Scientist: How does a nanobody cover exposed aromatic and aliphatic side chains while satisfying the polar groups around them? That is the problem at this site on the molybdopterin synthase sulfur carrier subunit from Paenibacillus.

The target is: MQLRIQLFAGLTEQIGASTIDVSITDRDTELTSAGLMRLLSQKYPQAASLLASSFVAVNQAYADQEQRIHEGDEIAVIPPVSGG

The starting nanobody is: QVQLVESGGGSVQAGGSLRLSCAASGSISSIYEMGWFRQAPGKEREGVAALIIDIGFPYYANSVKGRFTVSLDNAKNTVYLQMNSLKPEDTALYYCAAGARSRKRPGWEGDFDYWGQGTQVTVSA

Here is the predicted structure of the unmutated complex.
């Protein structure tokens, strides 16, 4: 499946884009938010630490780790803000 | 020290619309996220819609998505909740809330540090 992911804040700086396209082999599992974040951390190790602290929104709804992701979903990855 | 003042609540027939406003004042540069929660009698308070201010990202509860829109007027430091196609199930006391910048995660799992007193929304069948 093909996913388009919107990135924000420090993630855009670390990954070098505000939107990325990711191809997922679909045979093995249902893809979850946690699974997606694992794949992104492997693909972009320079951003792994920030990705580990980020949350996912799917179709503008807050997604927990078990939220399933389907082709055509609007996906955003939002990093936390360090304390001030 | 952030103060939140809600307005715009009231009574409306099912299918109608209302717009809530929440004016923020005080140390507003410390706010990372603003949004709306609601509590119906005998129920737990639940998230409705919120906006991550730094990036302009809105998000919603599934029960209101497509009917409610959260927006921000930066010049007035005011967050709005446009509520369309209202249902009796939307009847609740609606609270504006704001989360300060911190090490806490954004989203409804994060603590919101500032709360308004609430504005009542009543939707008759």
């Amino acid at each position: 499946m093909q996913l388009r992911i919107q990135l924000f804040a420090g993630l855009t700086e670390q990954i070098g884009a505000s939107t990325i396209d990711v191809s997922i082999t679909d045979r093995d599992t249902e893809l979850t938010s946690a699974g997606l974040m694992r794949l992104l951390s492997q693909k972009y190790p320079q951003a792994a630490s920030l990705l580990a602290s980020s949350f996912v929104a799917v179709n503008q709804a807050y997604a927990d780790q078990e939220q399933r992701i389907h082709e055509g979903d609007e996906i955003a990855v939002i990093p936390p803000v360090s304390g001030g | 020290q952030v103060q939140l003042v809600e307005s715009g609540g009231g009574s409306v027939q099912a299918g109608g619309s209302l717009r809530l406003s929440c004016a923020a004042s005080g140390s507003i540069s410390s706010i990372y996220e603003m949004g709306w929660f609601r509590q119906a009698p005998g129920k737990e308070r639940e998230g409705v819609a919120a906006l991550i201010i730094d990036i302009g990202f809105p998000y919603y509860a599934n029960s209101v998505k497509g009917r409610f829109t959260v927006s921000l007027d930066n010049a007035k430091n005011t967050v709005y909740l446009q509520m369309n196609s209202l249902k009796p199930e939307d009847t609740a006391l609606y609270y504006c809330a704001a989360g300060a910048r911190s090490r806490k995660r954004p989203g409804w799992e994060g603590d919101f540090d500032y709360w308004g007193q609430g504005t009542q929304v009543t939707v008759s069948a």

Colleague: All structures and shifts in binding here come from computation, not measurement. Numbering runs sequentially along each chain, without an antibody scheme. Initially, the binder's CDR2 lies across target Phe8, Phe55, Tyr62 and Ile78, with CDR1, CDR3 and the framework also making contact.

Scientist: Call the best design so far the template. True or false: changing phenylalanine 57 to tyrosine and serine 102 to aspartate weakens its binding.

Colleague: False; predicted binding is far better, and both changes enter the template. In CDR2, Tyr57 keeps the old ring's contacts with target Phe8, Ala57, Ala76 and Ile78. In CDR3, Ser102 grazes target Ser82, whereas Asp102 has no lasting partner. Binder Arg105 gains a hydrogen bond to the target's Ala52 backbone, while Glu109 loses one to target Tyr62. These contacts don't explain so large a gain.

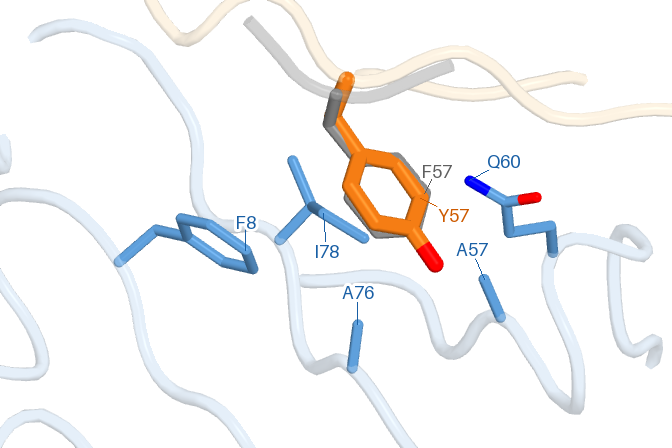
Phenylalanine 57 (gray) to tyrosine (orange), with target Phe8, Ala57, Gln60, Ala76 and Ile78 in blue. These views use one predicted model apiece and draw its polar contacts as dashes; the description keeps to bonds found in a majority of the models.

Scientist: Would glycine 107 to alanine be a step backward?

Colleague: Yes, modelled binding worsens, so the template stands. This CDR3 glycine brushes target Phe55 and Tyr62; alanine holds neither. Binder Glu109 gains contact with target Tyr62, but the loop loses contacts with target Ala52, Pro79 and Val81, suggesting that even a methyl group rearranges it.

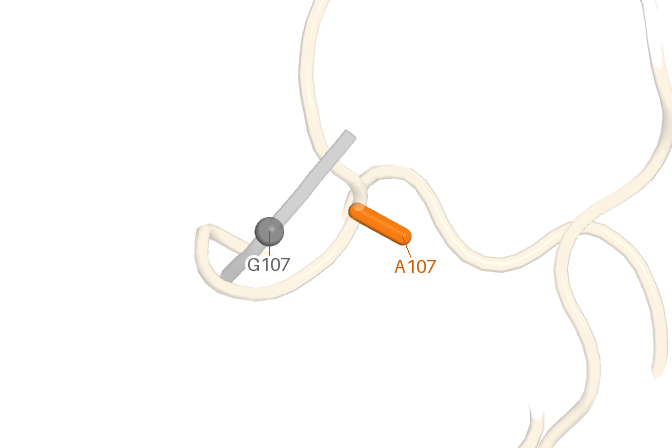
Glycine 107 to alanine, with the old binder laid onto the new pose and no target residue near enough to draw.

Scientist: What would you expect from glycine 107 to valine?

Colleague: Expect far weaker binding. No reliable bound arrangement emerges, and glycine stays. A branched side chain may be incompatible with the loop's shape.

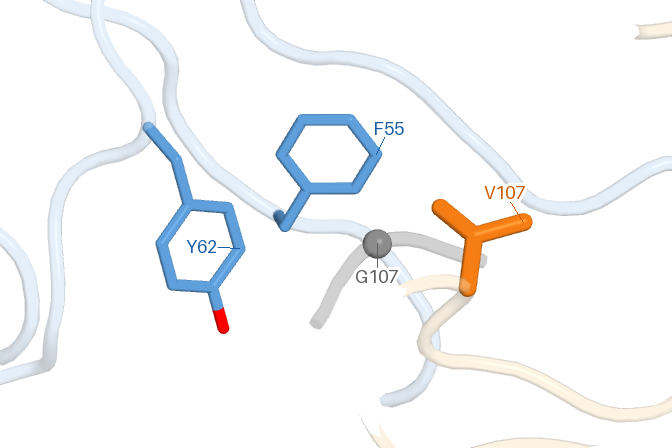
Glycine 107 to valine, beside target Phe55 and Tyr62.

Scientist: Do tyrosine 57 to phenylalanine, proline 106 to phenylalanine and glutamate 109 to glycine make the binder stickier?

Colleague: No, much less sticky in the prediction. In the template, Pro106 rests on target Phe55, Pro79 and Pro80, and the Glu109 backbone bonds to target Tyr62. The variant cannot be placed with confidence, so its contacts offer no explanation.

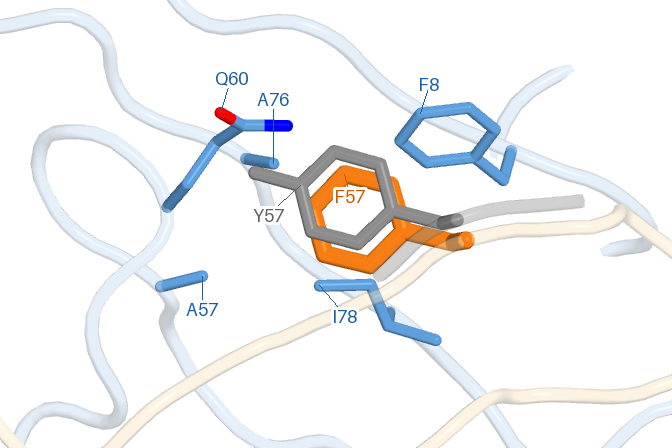
Tyrosine 57 to phenylalanine, near target Phe8, Ala57 and Ile78.

Scientist: True or false: with tyrosine 59 to leucine, the binder falls behind the template.

Colleague: False; it is predicted to bind better and becomes the template. This CDR2 leucine keeps target Phe55 and Tyr62 and adds Gln60 and Ala61, perhaps because it fits more closely than a ring. Binder Glu33 gains a hydrogen bond to target Tyr62, although binder Tyr60 loses its backbone bond there and Pro106 leaves the target prolines.

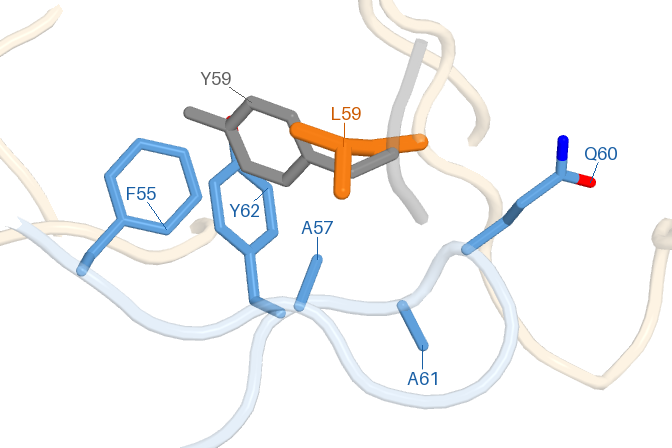
Tyrosine 59 to leucine, among target Phe55, Gln60, Ala61 and Tyr62.

Scientist: Would proline 58 to phenylalanine with arginine 101 to tryptophan be a setback?

Colleague: Yes, a large computed setback. Both original residues only skim the target. Now the Phe58 backbone bonds to target Gln60, and Trp101 in CDR3 lies against target Ser53 and Pro80, but binder Leu59 loses target Phe55. The new contacts may come at the expense of CDR2's fit.

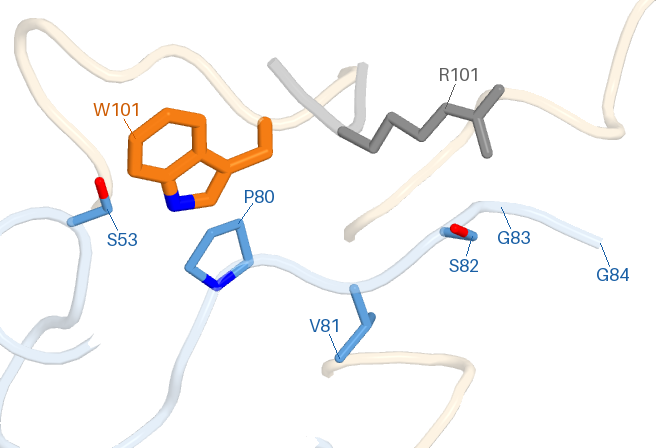
Arginine 101 to tryptophan, near target Ser53, Pro80 and Val81.

Scientist: What should follow from tyrosine 32 to arginine, leucine 59 to tyrosine and proline 106 to isoleucine?

Colleague: Expect much weaker binding. In CDR1, Tyr32 touches target Pro80 and Val81 and hydrogen-bonds to the Pro79 backbone; arginine keeps only Val81. Tyr59 gives up target Gln60 and Ala61, reversing a favorable change. Ile106 reaches more of the target than proline, without rescuing the combination.

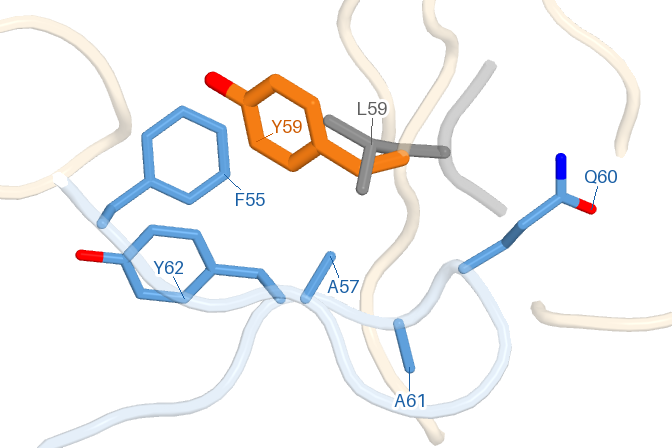
Leucine 59 to tyrosine, among target Phe55, Gln60, Ala61 and Tyr62.

Scientist: Does glycine 107 to proline make it stickier?

Colleague: No, far less sticky, as modelled. Proline meets target Phe55, but binder Glu33 and Leu59 lose target Tyr62, and Tyr32 loses target Pro80. Taken with alanine and valine, this suggests the loop needs glycine's small size or backbone freedom.

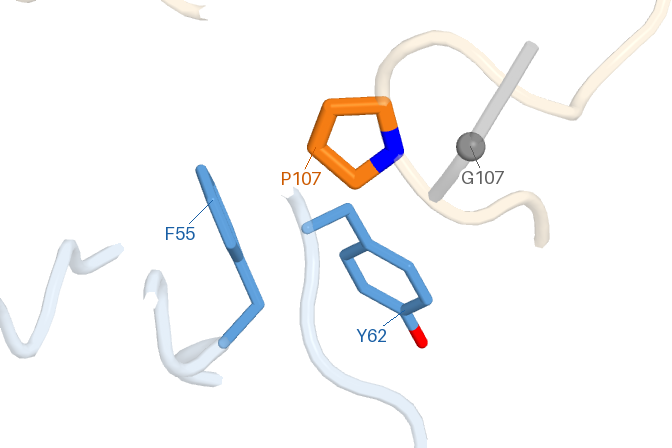
Glycine 107 to proline, near target Phe55 and Tyr62, with the old binder laid onto the new pose.

Scientist: True or false: glutamate 33 to tyrosine, tyrosine 57 to glutamine and proline 58 to phenylalanine together weaken binding.

Colleague: True, predicted binding falls sharply, with no dependable placement. Removing Glu33's bond to target Tyr62 and the ring covering target Phe8 and Ile78 could both matter, but this round cannot separate the changes.

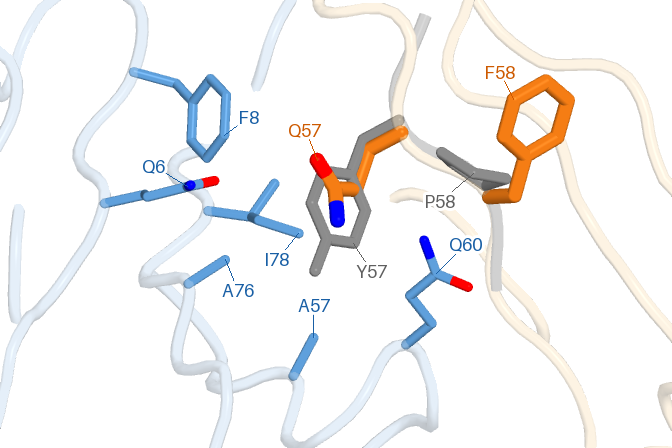
Tyrosine 57 to glutamine and proline 58 to phenylalanine, near target Phe8, Gln60 and Ile78.

Scientist: Would tyrosine 32 to serine with proline 106 to leucine be a step backward?

Colleague: Yes, computed binding worsens greatly. Leu106 touches target Phe55 just as proline does, but Ser32 merely grazes target Val81. Serine is probably too short to replace tyrosine's packing or its hydrogen bond.

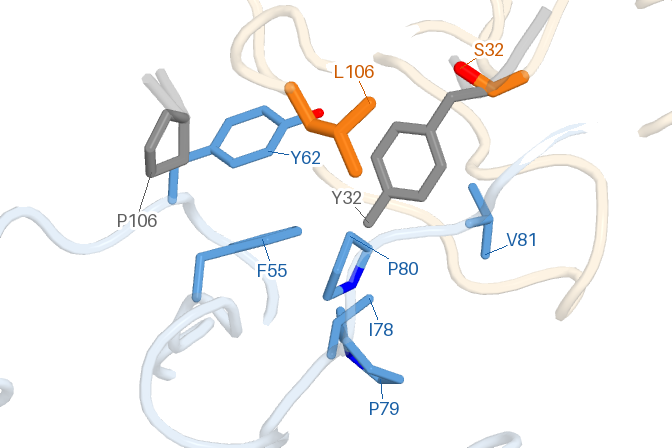
Tyrosine 32 to serine and proline 106 to leucine, near target Phe55, Pro79, Pro80 and Val81.

Scientist: What would you expect from tyrosine 57 to glutamate and leucine 59 to asparagine?

Colleague: Expect far weaker binding, with no trustworthy complex. Both template residues cover largely nonpolar surface, where charged or polar replacements would probably shed water with little compensation.

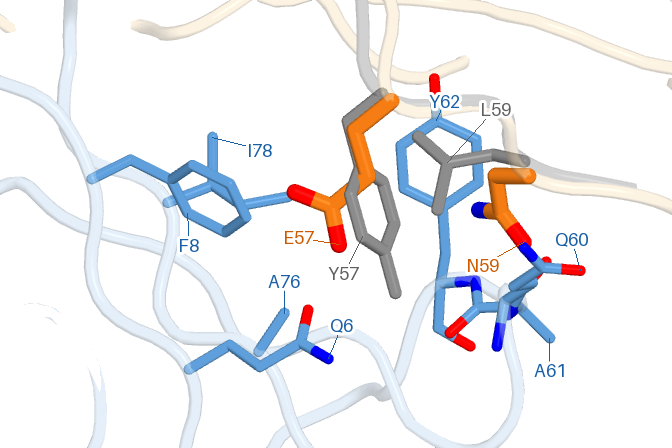
Tyrosine 57 to glutamate and leucine 59 to asparagine, laid onto the earlier pose near target Phe8, Tyr62 and Ile78.

Scientist: Is it stickier with leucine 59 to tryptophan, arginine 101 to serine and tryptophan 108 to methionine?

Colleague: No, it is predicted to be much less sticky, and its position is uncertain. Binder Leu59 and CDR3's Trp108 both lean on target Tyr62 in the template. Crowding at 59 or losing the ring at 108 might be responsible.

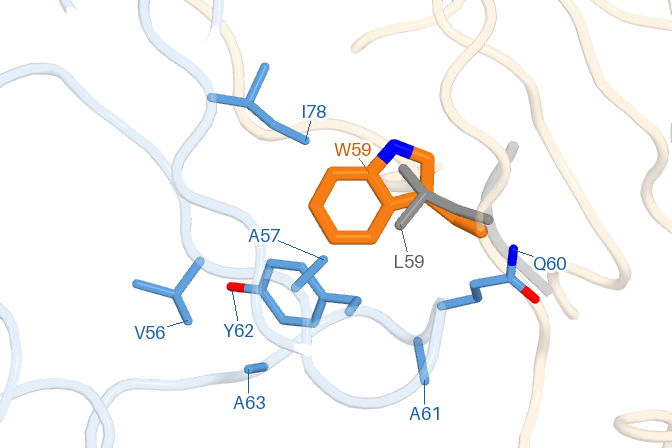
Leucine 59 to tryptophan, near target Ala57, Gln60, Ala61 and Tyr62.

Scientist: True or false: tyrosine 32 to phenylalanine with arginine 101 to asparagine costs binding.

Colleague: False; modelled binding is about the same, and the template stays. Phe32 lacks the bond to target Pro79 but lies against target Phe55 and Pro80, while Asn101 hydrogen-bonds to target Ser82. The ring may matter more than the hydroxyl, or the new bond may compensate.

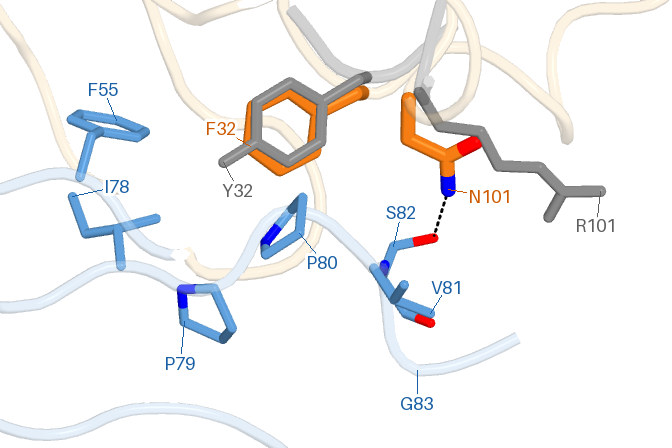
Tyrosine 32 to phenylalanine and arginine 101 to asparagine, near target Phe55, Pro79, Pro80 and Ser82.

Scientist: Would aspartate 54 to alanine, isoleucine 55 to phenylalanine and arginine 105 to glutamate be a step backward?

Colleague: No, a predicted step forward, and all three join the template. In CDR2, binder Phe55 keeps isoleucine's contacts with target Phe8 and Ile78 and extends to Ala9, Pro79 and Val81. Before and after, position 54 scarcely meets the target and 105 has no stable partner. The broader ring is the likeliest cause, though it isn't isolated.

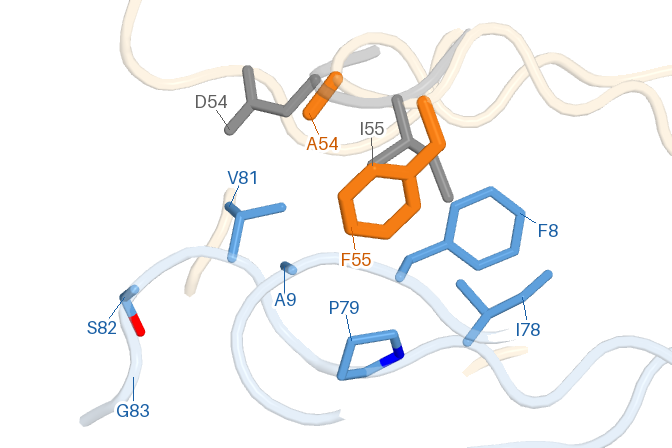
Isoleucine 55 to phenylalanine and aspartate 54 to alanine, near target Phe8, Ala9, Ile78, Pro79 and Val81.

Scientist: What should I expect from tyrosine 32 to valine and phenylalanine 55 to isoleucine?

Colleague: Expect much weaker binding. Val32 touches only target Ser82, abandoning target Phe55 and Pro79 through Val81. Binder Ile55 retreats to target Phe8 and Ile78. Together they seem to uncover the target's proline-containing loop.

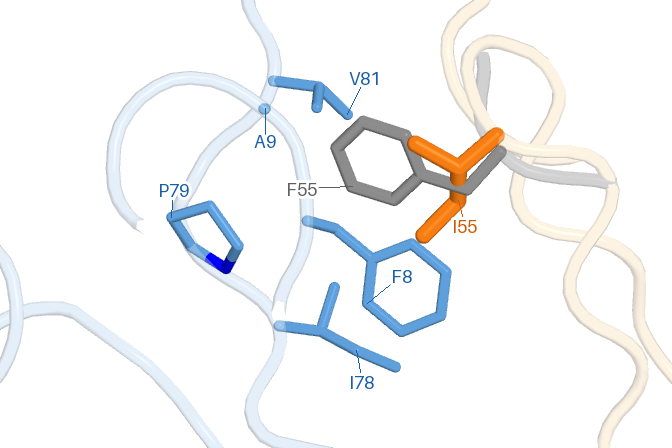
Phenylalanine 55 to isoleucine, beside target Phe8, Ala9, Ile78, Pro79 and Val81.

Scientist: Do tyrosine 32 to valine, phenylalanine 55 to isoleucine and tryptophan 108 to lysine make the template stickier?

Colleague: No, far less sticky by prediction. Lys108 still meets target Tyr62, but Val32 keeps only target Val81, Ile55 again covers less, and Leu59 loses target Phe55. The changes shared with the previous round may suffice to explain this.

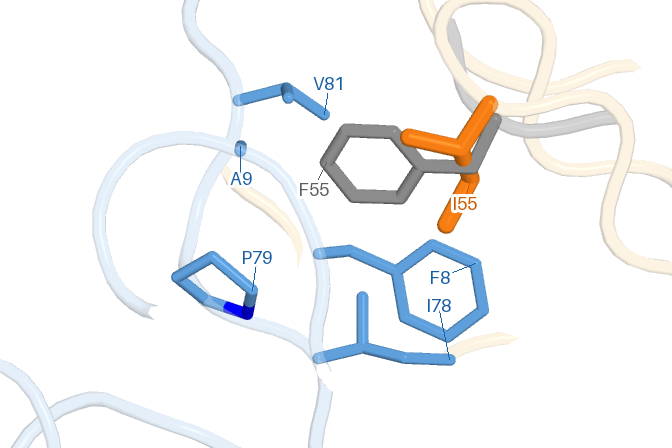
Phenylalanine 55 to isoleucine, with target Phe8, Ile78, Pro79 and Val81.

Scientist: True or false: phenylalanine 55 to isoleucine, arginine 103 to serine and glycine 107 to proline weaken binding.

Colleague: True, computed binding is far worse. Position 103 has no lasting contact either way. Pro107 meets target Phe55, Ile55 loses reach, and the binder shifts, with Tyr32 leaving target Phe55, Pro79 and Pro80. Proline alone is already damaging at 107, so it probably contributes.

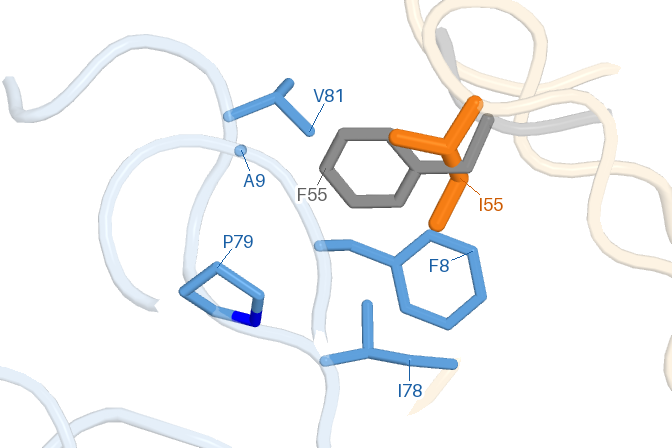
Phenylalanine 55 to isoleucine, near target Phe8, Ala9, Ile78 and Val81.

Scientist: Which design comes out best overall?

Colleague: The template carrying Ala54, Phe55, Tyr57, Leu59, Asp102 and Glu105. It is predicted to bind far better than the start, with a confidently modelled interface.

Its sequence is: QVQLVESGGGSVQAGGSLRLSCAASGSISSIYEMGWFRQAPGKEREGVAALIIAFGYPLYANSVKGRFTVSLDNAKNTVYLQMNSLKPEDTALYYCAAGARDRKEPGWEGDFDYWGQGTQVTVSA

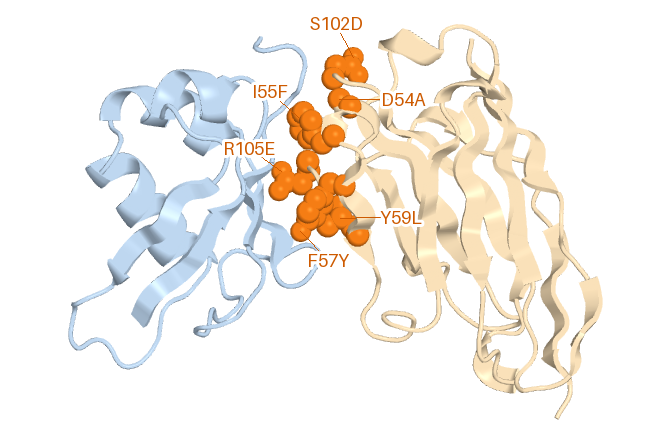
The final complex, with the target pale blue, the binder pale orange and side chains differing from the start as orange spheres.

Scientist: So what does this target want from a binder?

Colleague: The predictions favor aromatic rings at binder positions 55 and 57 over target Phe8 and Ile78, with Tyr57 also hydrogen-bonding to target Glu74. They favor leucine over tyrosine at 59, beside target Phe55 and Tyr62, and a ring at 32 against target Pro80. Around that core, binder Pro106 rests on target Phe55, Glu33 and Trp108 engage target Tyr62, and framework Tyr60 and Lys65 bond to the target's backbone.

They argue against replacing Gly107, shrinking the rings at 32 and 55, or putting charged or amide side chains at 57 and 59. Only the preferences at 59 and 107 draw on single changes; the rest are inferred from combinations. Extra contacts at the edge are not expected to help if they disturb the nonpolar core.